Engineer: The target is a GP-PDE domain-containing protein from a Candidatus Lokiarchaeota archaeon: MKKISLYIGHRGTLVDYDENTLEAFDIAINSGANCIEIDVRRTKDKELLVFHDKTLARTIKGRGKLRNLTYGDVKNLKTKLRNQKIPLLEESMDFITNRTQLLVHLKDERIYKEVLNLIAKKGVLRNCTISGSDFNKLNRYKKTFRPIKTCFNITKGRGLDLNKFVEKGLRKNLKNIPDMINLRSDLISNQFIKACQINDIKSLAWSFLGYKKPLQIIKCLVDNQIDGILFDDYHNLEIIRKN

The starting binder is a nanobody: QVQLQESGGGLVQAGGSLRLSCAASERKFRFYLRGWFRQGPGKEREFAAAINYFGDHIYYADSVKGRFTISRDNDKNTVYLQMNSLKPDDTAVYYCAAAKNGLRGGIPRPEEYDYWGQGTQVTVSS

Both chains are numbered sequentially, without antibody numbering. Where is the site?

Analyst: It is mostly helical, around target residues 22–32, 94–99 and 238–242. All structures and binding effects here are computed predictions, not measurements. Each variant is compared with the template, the best design so far. The first template is the starting nanobody, which has no reliable pose.

Engineer: Do Phe31→Leu in CDR1 and Gly102→His in CDR3 do anything to binding?

Analyst: Yes, they are predicted to weaken it. One removes an aromatic ring and the other adds bulk, but with neither design docking reliably, contacts cannot say why.

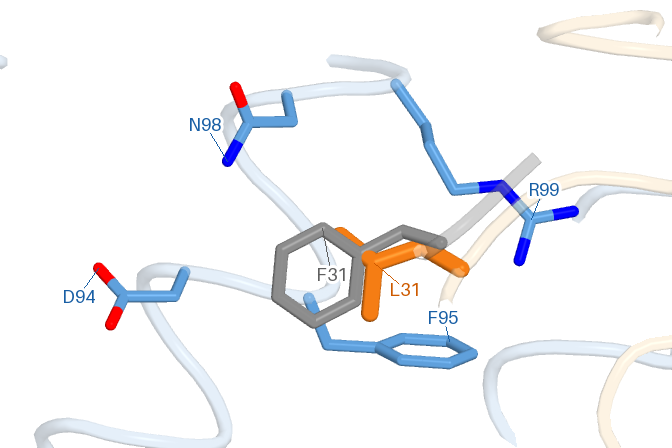
Phe31→Leu near target Asp94, Phe95, Asn98 and Arg99, with the old side chain gray, the new orange and target residues blue. Only one of the repeated predictions is pictured each time, with dashes for its possible hydrogen bonds; the text follows the consensus of the predictions, so the two can differ.

Engineer: True or false: Lys100→Leu, in CDR3, would outperform the template.

Analyst: False, it is expected to underperform. A positive charge gives way to a hydrophobic branch, and there is still no dependable pose to interpret.

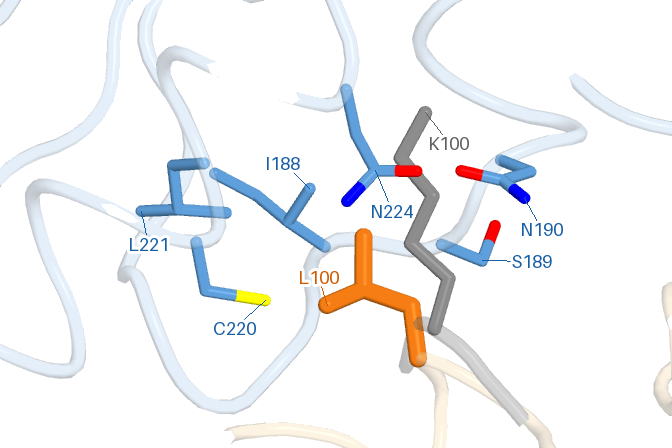
Lys100→Leu, with the old binder laid onto the new pose, near target Ile188, Asn190 and Leu221.

Engineer: Phe31→Gln with Asn52→Asp in CDR2: keep or toss?

Analyst: Toss; predicted binding worsens. The pair adds polarity and negative charge, but the pose stays uncertain and neither change can be singled out.

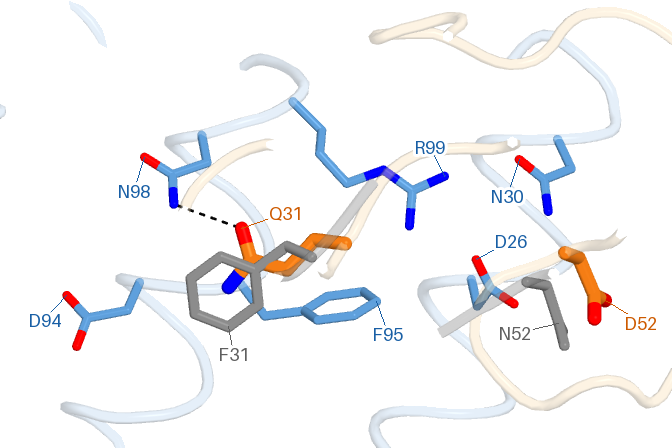
Phe31→Gln and Asn52→Asp near target Asp26, Asn30, Phe95 and Arg99.

Engineer: Does Arg104→Gly, in CDR3, enhance affinity?

Analyst: Yes, predicted affinity rises, and this becomes the template. A credible pose emerges, with Gly104 grazing target Ser31, Gly32, Glu238, Arg241 and Lys242. The arginine may have been too bulky there, or repelled by the two basic residues.

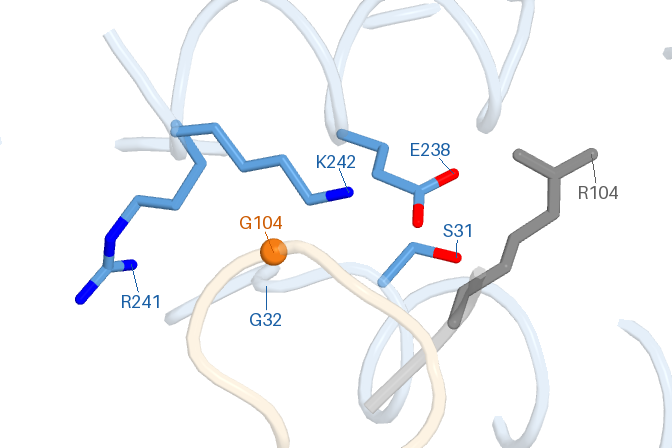
Arg104→Gly, with the old binder laid onto the new pose, near target Glu238, Arg241 and Lys242.

Engineer: Do Phe31→Met and CDR3's Asn101→Val affect binding?

Analyst: Yes, they weaken it greatly in the prediction, and the pose becomes unreliable. In the template, Phe31 rests against target Asp94, Phe95, Asn98 and Arg99, with a backbone hydrogen bond to Arg99, while Asn101 only brushes the target. Losing the ring is a plausible cause, though valine could contribute.

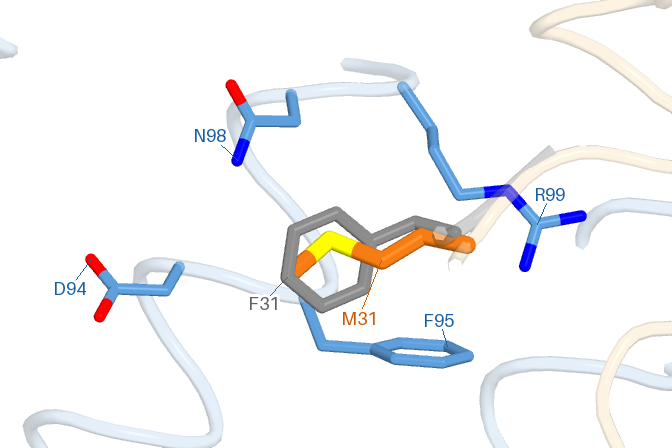
Phe31→Met near target Asp94, Phe95, Asn98 and Arg99.

Engineer: True or false: Gly106→Asp, in CDR3, would beat the template.

Analyst: False, it is predicted to fall short, with no settled pose. Gly106 lies just within reach of target Glu238, so aspartate may bring like charges together.

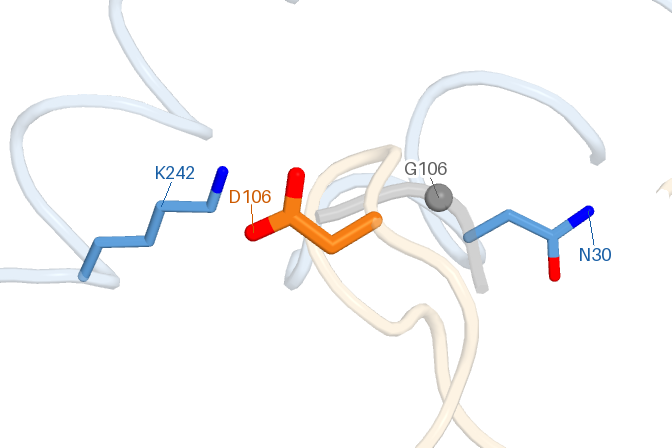
Gly106→Asp, laid onto the earlier design's pose, near target Asn30 and Lys242.

Engineer: Tyr53→Gln, in CDR2: keep or toss?

Analyst: Toss; modelled binding is far worse. Tyr53 lies against target Phe95, whereas the glutamine variant has no clear pose. A polar amide may be a poor neighbor for that hydrophobic ring.

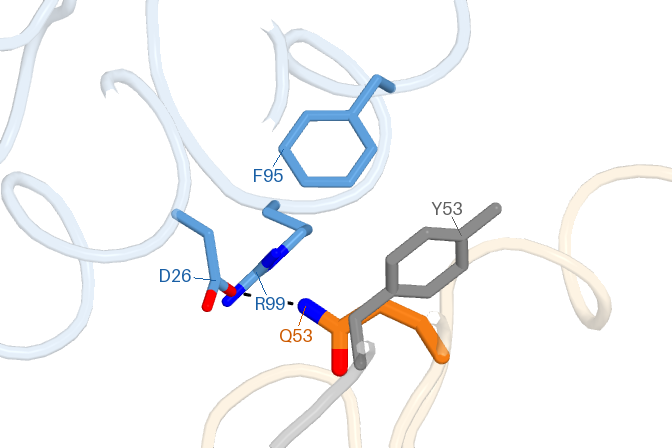
Tyr53→Gln near target Asp26, Phe95 and Arg99.

Engineer: Does Tyr32→Met, in CDR1, improve affinity?

Analyst: No, predicted affinity is comparable, so the template stays. Tyr32 hydrogen-bonds to the backbone of target Asn98 and leans on Arg99; methionine only skims both. Binder Asn101 gains packing on target Ile29, which may compensate.

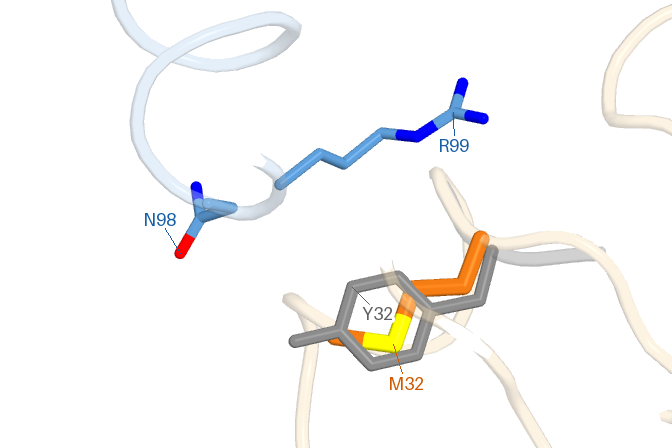
Tyr32→Met near target Asn98 and Arg99.

Engineer: Do Leu33→His in CDR1 and Asn101→Gln make any difference?

Analyst: Yes, predicted binding drops sharply and the pose becomes uncertain. Leu33 lightly touches target Asn30, as Asn101 does target Ile29, Ala33, Arg99 and Thr100. Such faint contacts don't explain so large a loss, and either change could be responsible.

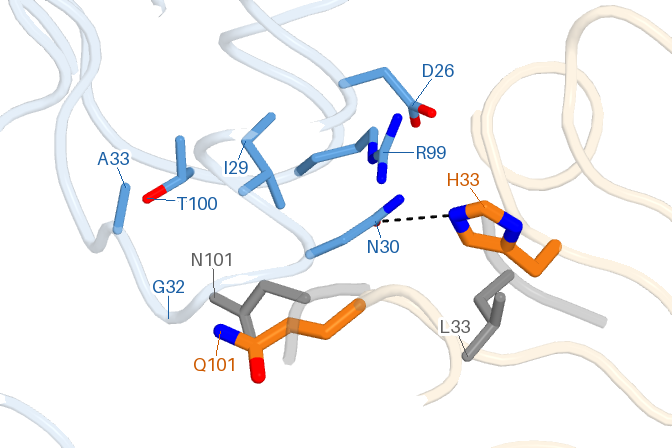
Asn101→Gln and Leu33→His near target Ile29, Asn30, Ala33 and Arg99.

Engineer: True or false: Tyr53→Gly would outdo the template.

Analyst: False, the two are expected to tie, and the template stands. Glycine leaves target Phe95 and just grazes Asp26, but binder Phe54 takes over on Phe95. Binder Asp56 also gains a hydrogen bond to target Tyr17, and Asn101 packs on Ile29, while Lys28 and Phe31 lose packing on target Asn98 and Asp94, respectively. Perhaps glycine leaves room for a rearrangement that glutamine obstructs.

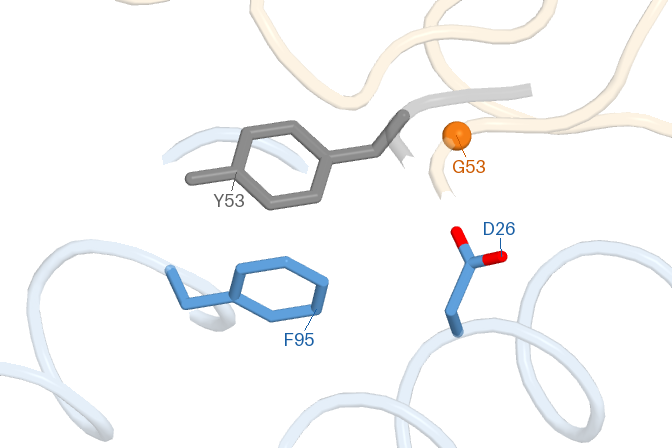
Tyr53→Gly near target Asp26 and Phe95.

Engineer: Gly105→Arg, in CDR3: keep or toss?

Analyst: Toss; computed binding declines. The backbone of Gly105 hydrogen-bonds to target Glu238. Arginine might seem a natural partner for that acid, yet the variant has no trustworthy pose, possibly because its bulk disturbs the loop.

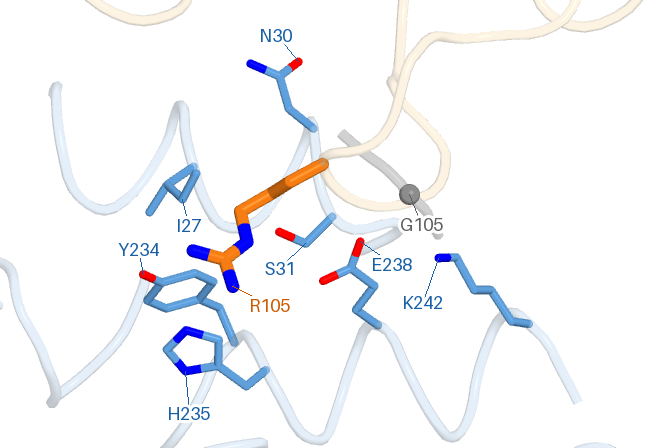
Gly105→Arg, laid onto the earlier design's pose, near target Asn30, Glu238 and Lys242.

Engineer: Does Phe29→Val, in CDR1, enhance affinity?

Analyst: Yes, by a large predicted margin, and it becomes the template. Neither residue touches the target consistently, though binder Phe54 gains packing on target Phe95. The effect seems indirect, perhaps through loop shape; contacts alone don't account for its size.

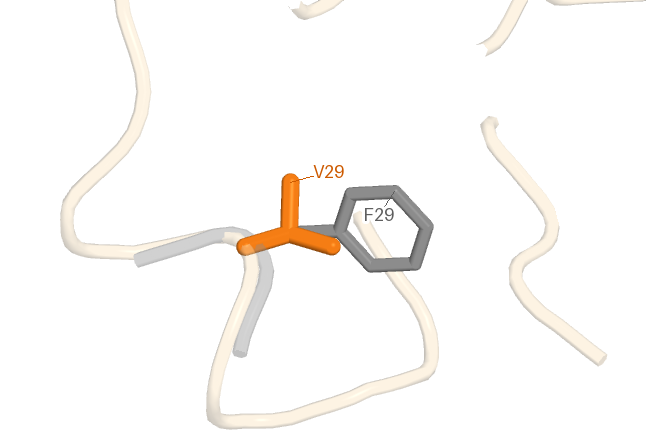
Phe29→Val, with no target residue close enough to be drawn.

Engineer: Does Tyr53→Val do anything to binding?

Analyst: Yes, it is modelled to weaken it. Valine still meets target Phe95, and binder Asn52 loses its hydrogen bond to target Asp26. Binder Phe31 trades its backbone bond to Arg99 for packing on Asn98 and Arg99. Those losses apparently outweigh a new backbone bond from Gly102 to target Asn30 and relief of the repulsion between binder Asp56 and target Asp26.

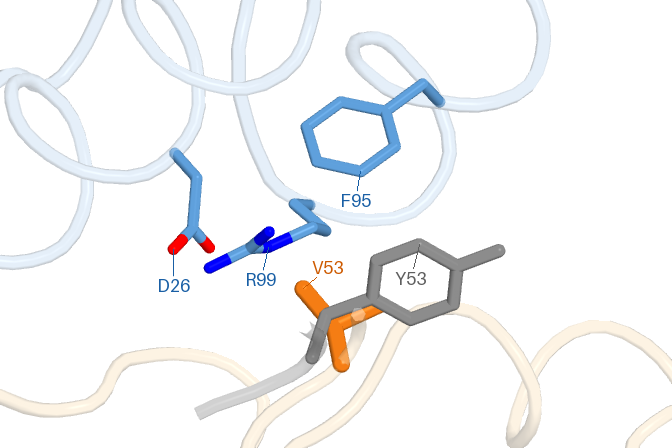
Tyr53→Val near target Asp26, Phe95 and Arg99.

Engineer: True or false: Tyr32→Phe with CDR3's Leu103→Pro would outperform the template.

Analyst: True, it is predicted to, and both changes enter the template. Phe32 still packs on target Arg99 but lacks the hydroxyl for bonding to Asn98. Leu103 brushes target Gly32, Arg241 and Lys242, whereas proline makes no lasting contact. Binder Gly102 gains a backbone-to-backbone hydrogen bond with target Gly32, and Phe31 gains packing on Arg99, though Phe54 leaves Phe95. Proline may stiffen the loop helpfully, but the credit cannot be divided.

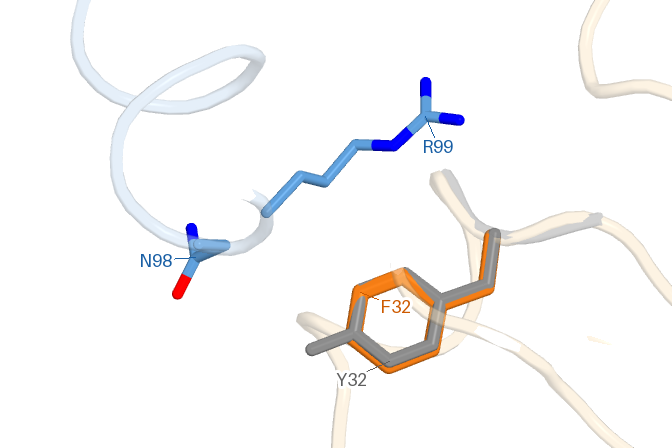
Tyr32→Phe near target Asn98 and Arg99.

Engineer: His57→Arg, in CDR2: keep or toss?

Analyst: Toss; expected binding worsens. Both residues hydrogen-bond to target Tyr17 and sit against Ile27, so the contacts leave the loss unexplained.

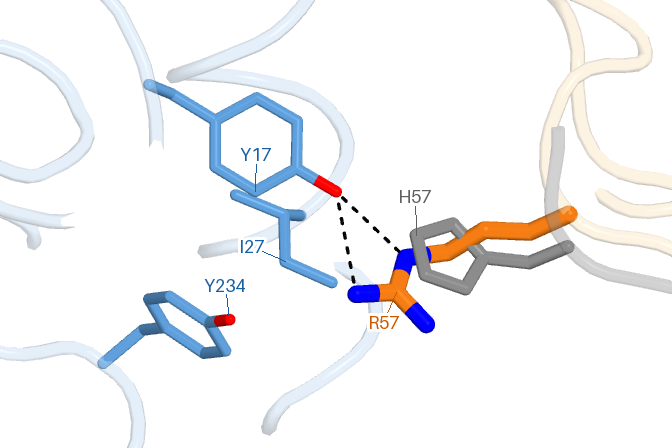
His57→Arg near target Tyr17, Ile27 and Tyr234.

Engineer: Does Phe31→Gly with Gly105→Arg show enhanced affinity?

Analyst: No, predicted affinity is greatly diminished. Gly31 keeps the backbone bond to target Arg99 but loses the ring's packing on Asp94, Phe95 and Arg99, and binder Gly102 loses its bond to target Gly32. Where Gly105 only grazes the target, Arg105 packs on Glu238 and makes backbone hydrogen bonds to Glu238 and Lys242. Binder Phe32 also gains packing on Asn98. The missing ring probably matters, but this arginine also fares poorly alone.

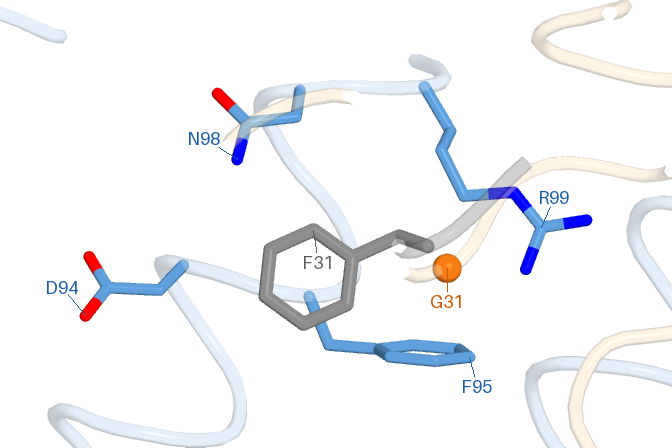
Phe31→Gly near target Asp94, Phe95, Asn98 and Arg99.

Engineer: Does Lys100→Arg affect binding?

Analyst: Yes, it weakens predicted binding. Arginine keeps the backbone bond to target Arg99 but loses lysine's packing there. Binder Phe31 also stops packing on Arg99, and Gly102 loses its bond to target Gly32, although Phe54 regains Phe95. Lysine's slim, unbranched chain may simply fit better.

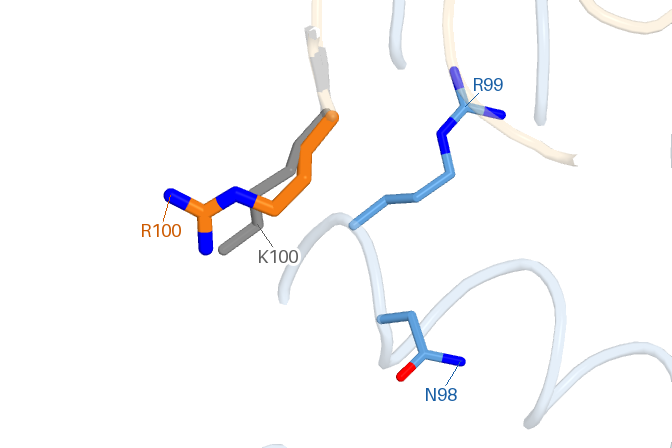
Lys100→Arg near target Asn98 and Arg99.

Engineer: Which design is best overall?

Analyst: The one carrying Arg104→Gly, Phe29→Val, Tyr32→Phe and Leu103→Pro. It has a confident modelled interface and is predicted to bind far better than the start: QVQLQESGGGLVQAGGSLRLSCAASERKVRFFLRGWFRQGPGKEREFAAAINYFGDHIYYADSVKGRFTISRDNDKNTVYLQMNSLKPDDTAVYYCAAAKNGPGGGIPRPEEYDYWGQGTQVTVSS

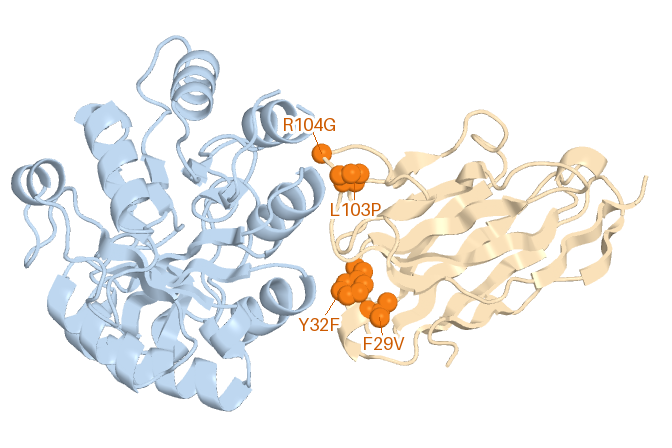
The whole final complex, with the target pale blue, the binder pale orange and side chains that differ from the start as orange spheres.

Engineer: So what does this target want from a binder?

Analyst: The predictions favor aromatic packing around target Phe95 and Arg99, supplied by binder Phe31, Phe32 and Tyr53, with Lys100 alongside. Every variant replacing Phe31 fares worse, though always with a second change. Position 53 tolerates glycine, but not glutamine or valine.

In CDR2, Phe54 covers target Leu22, Glu23 and Asp26, while the polar Asn52 and His57 hydrogen-bond to Asp26 and Tyr17, respectively. Binder Asp56 forms a salt bridge with target Arg82, despite sitting near the acidic Glu23 and Asp26.

In CDR3, Asn101 and Gly102 hydrogen-bond to the target's backbone, Asn101 at Arg99 and Gly102 at Ile29 and Gly32. The predictions favor glycines at 104–106, proline at 103 when paired with Phe32, and valine over phenylalanine at the noncontacting position 29. They argue against arginine at 57, 100, 104 or 105, leucine at 100 and aspartate at 106.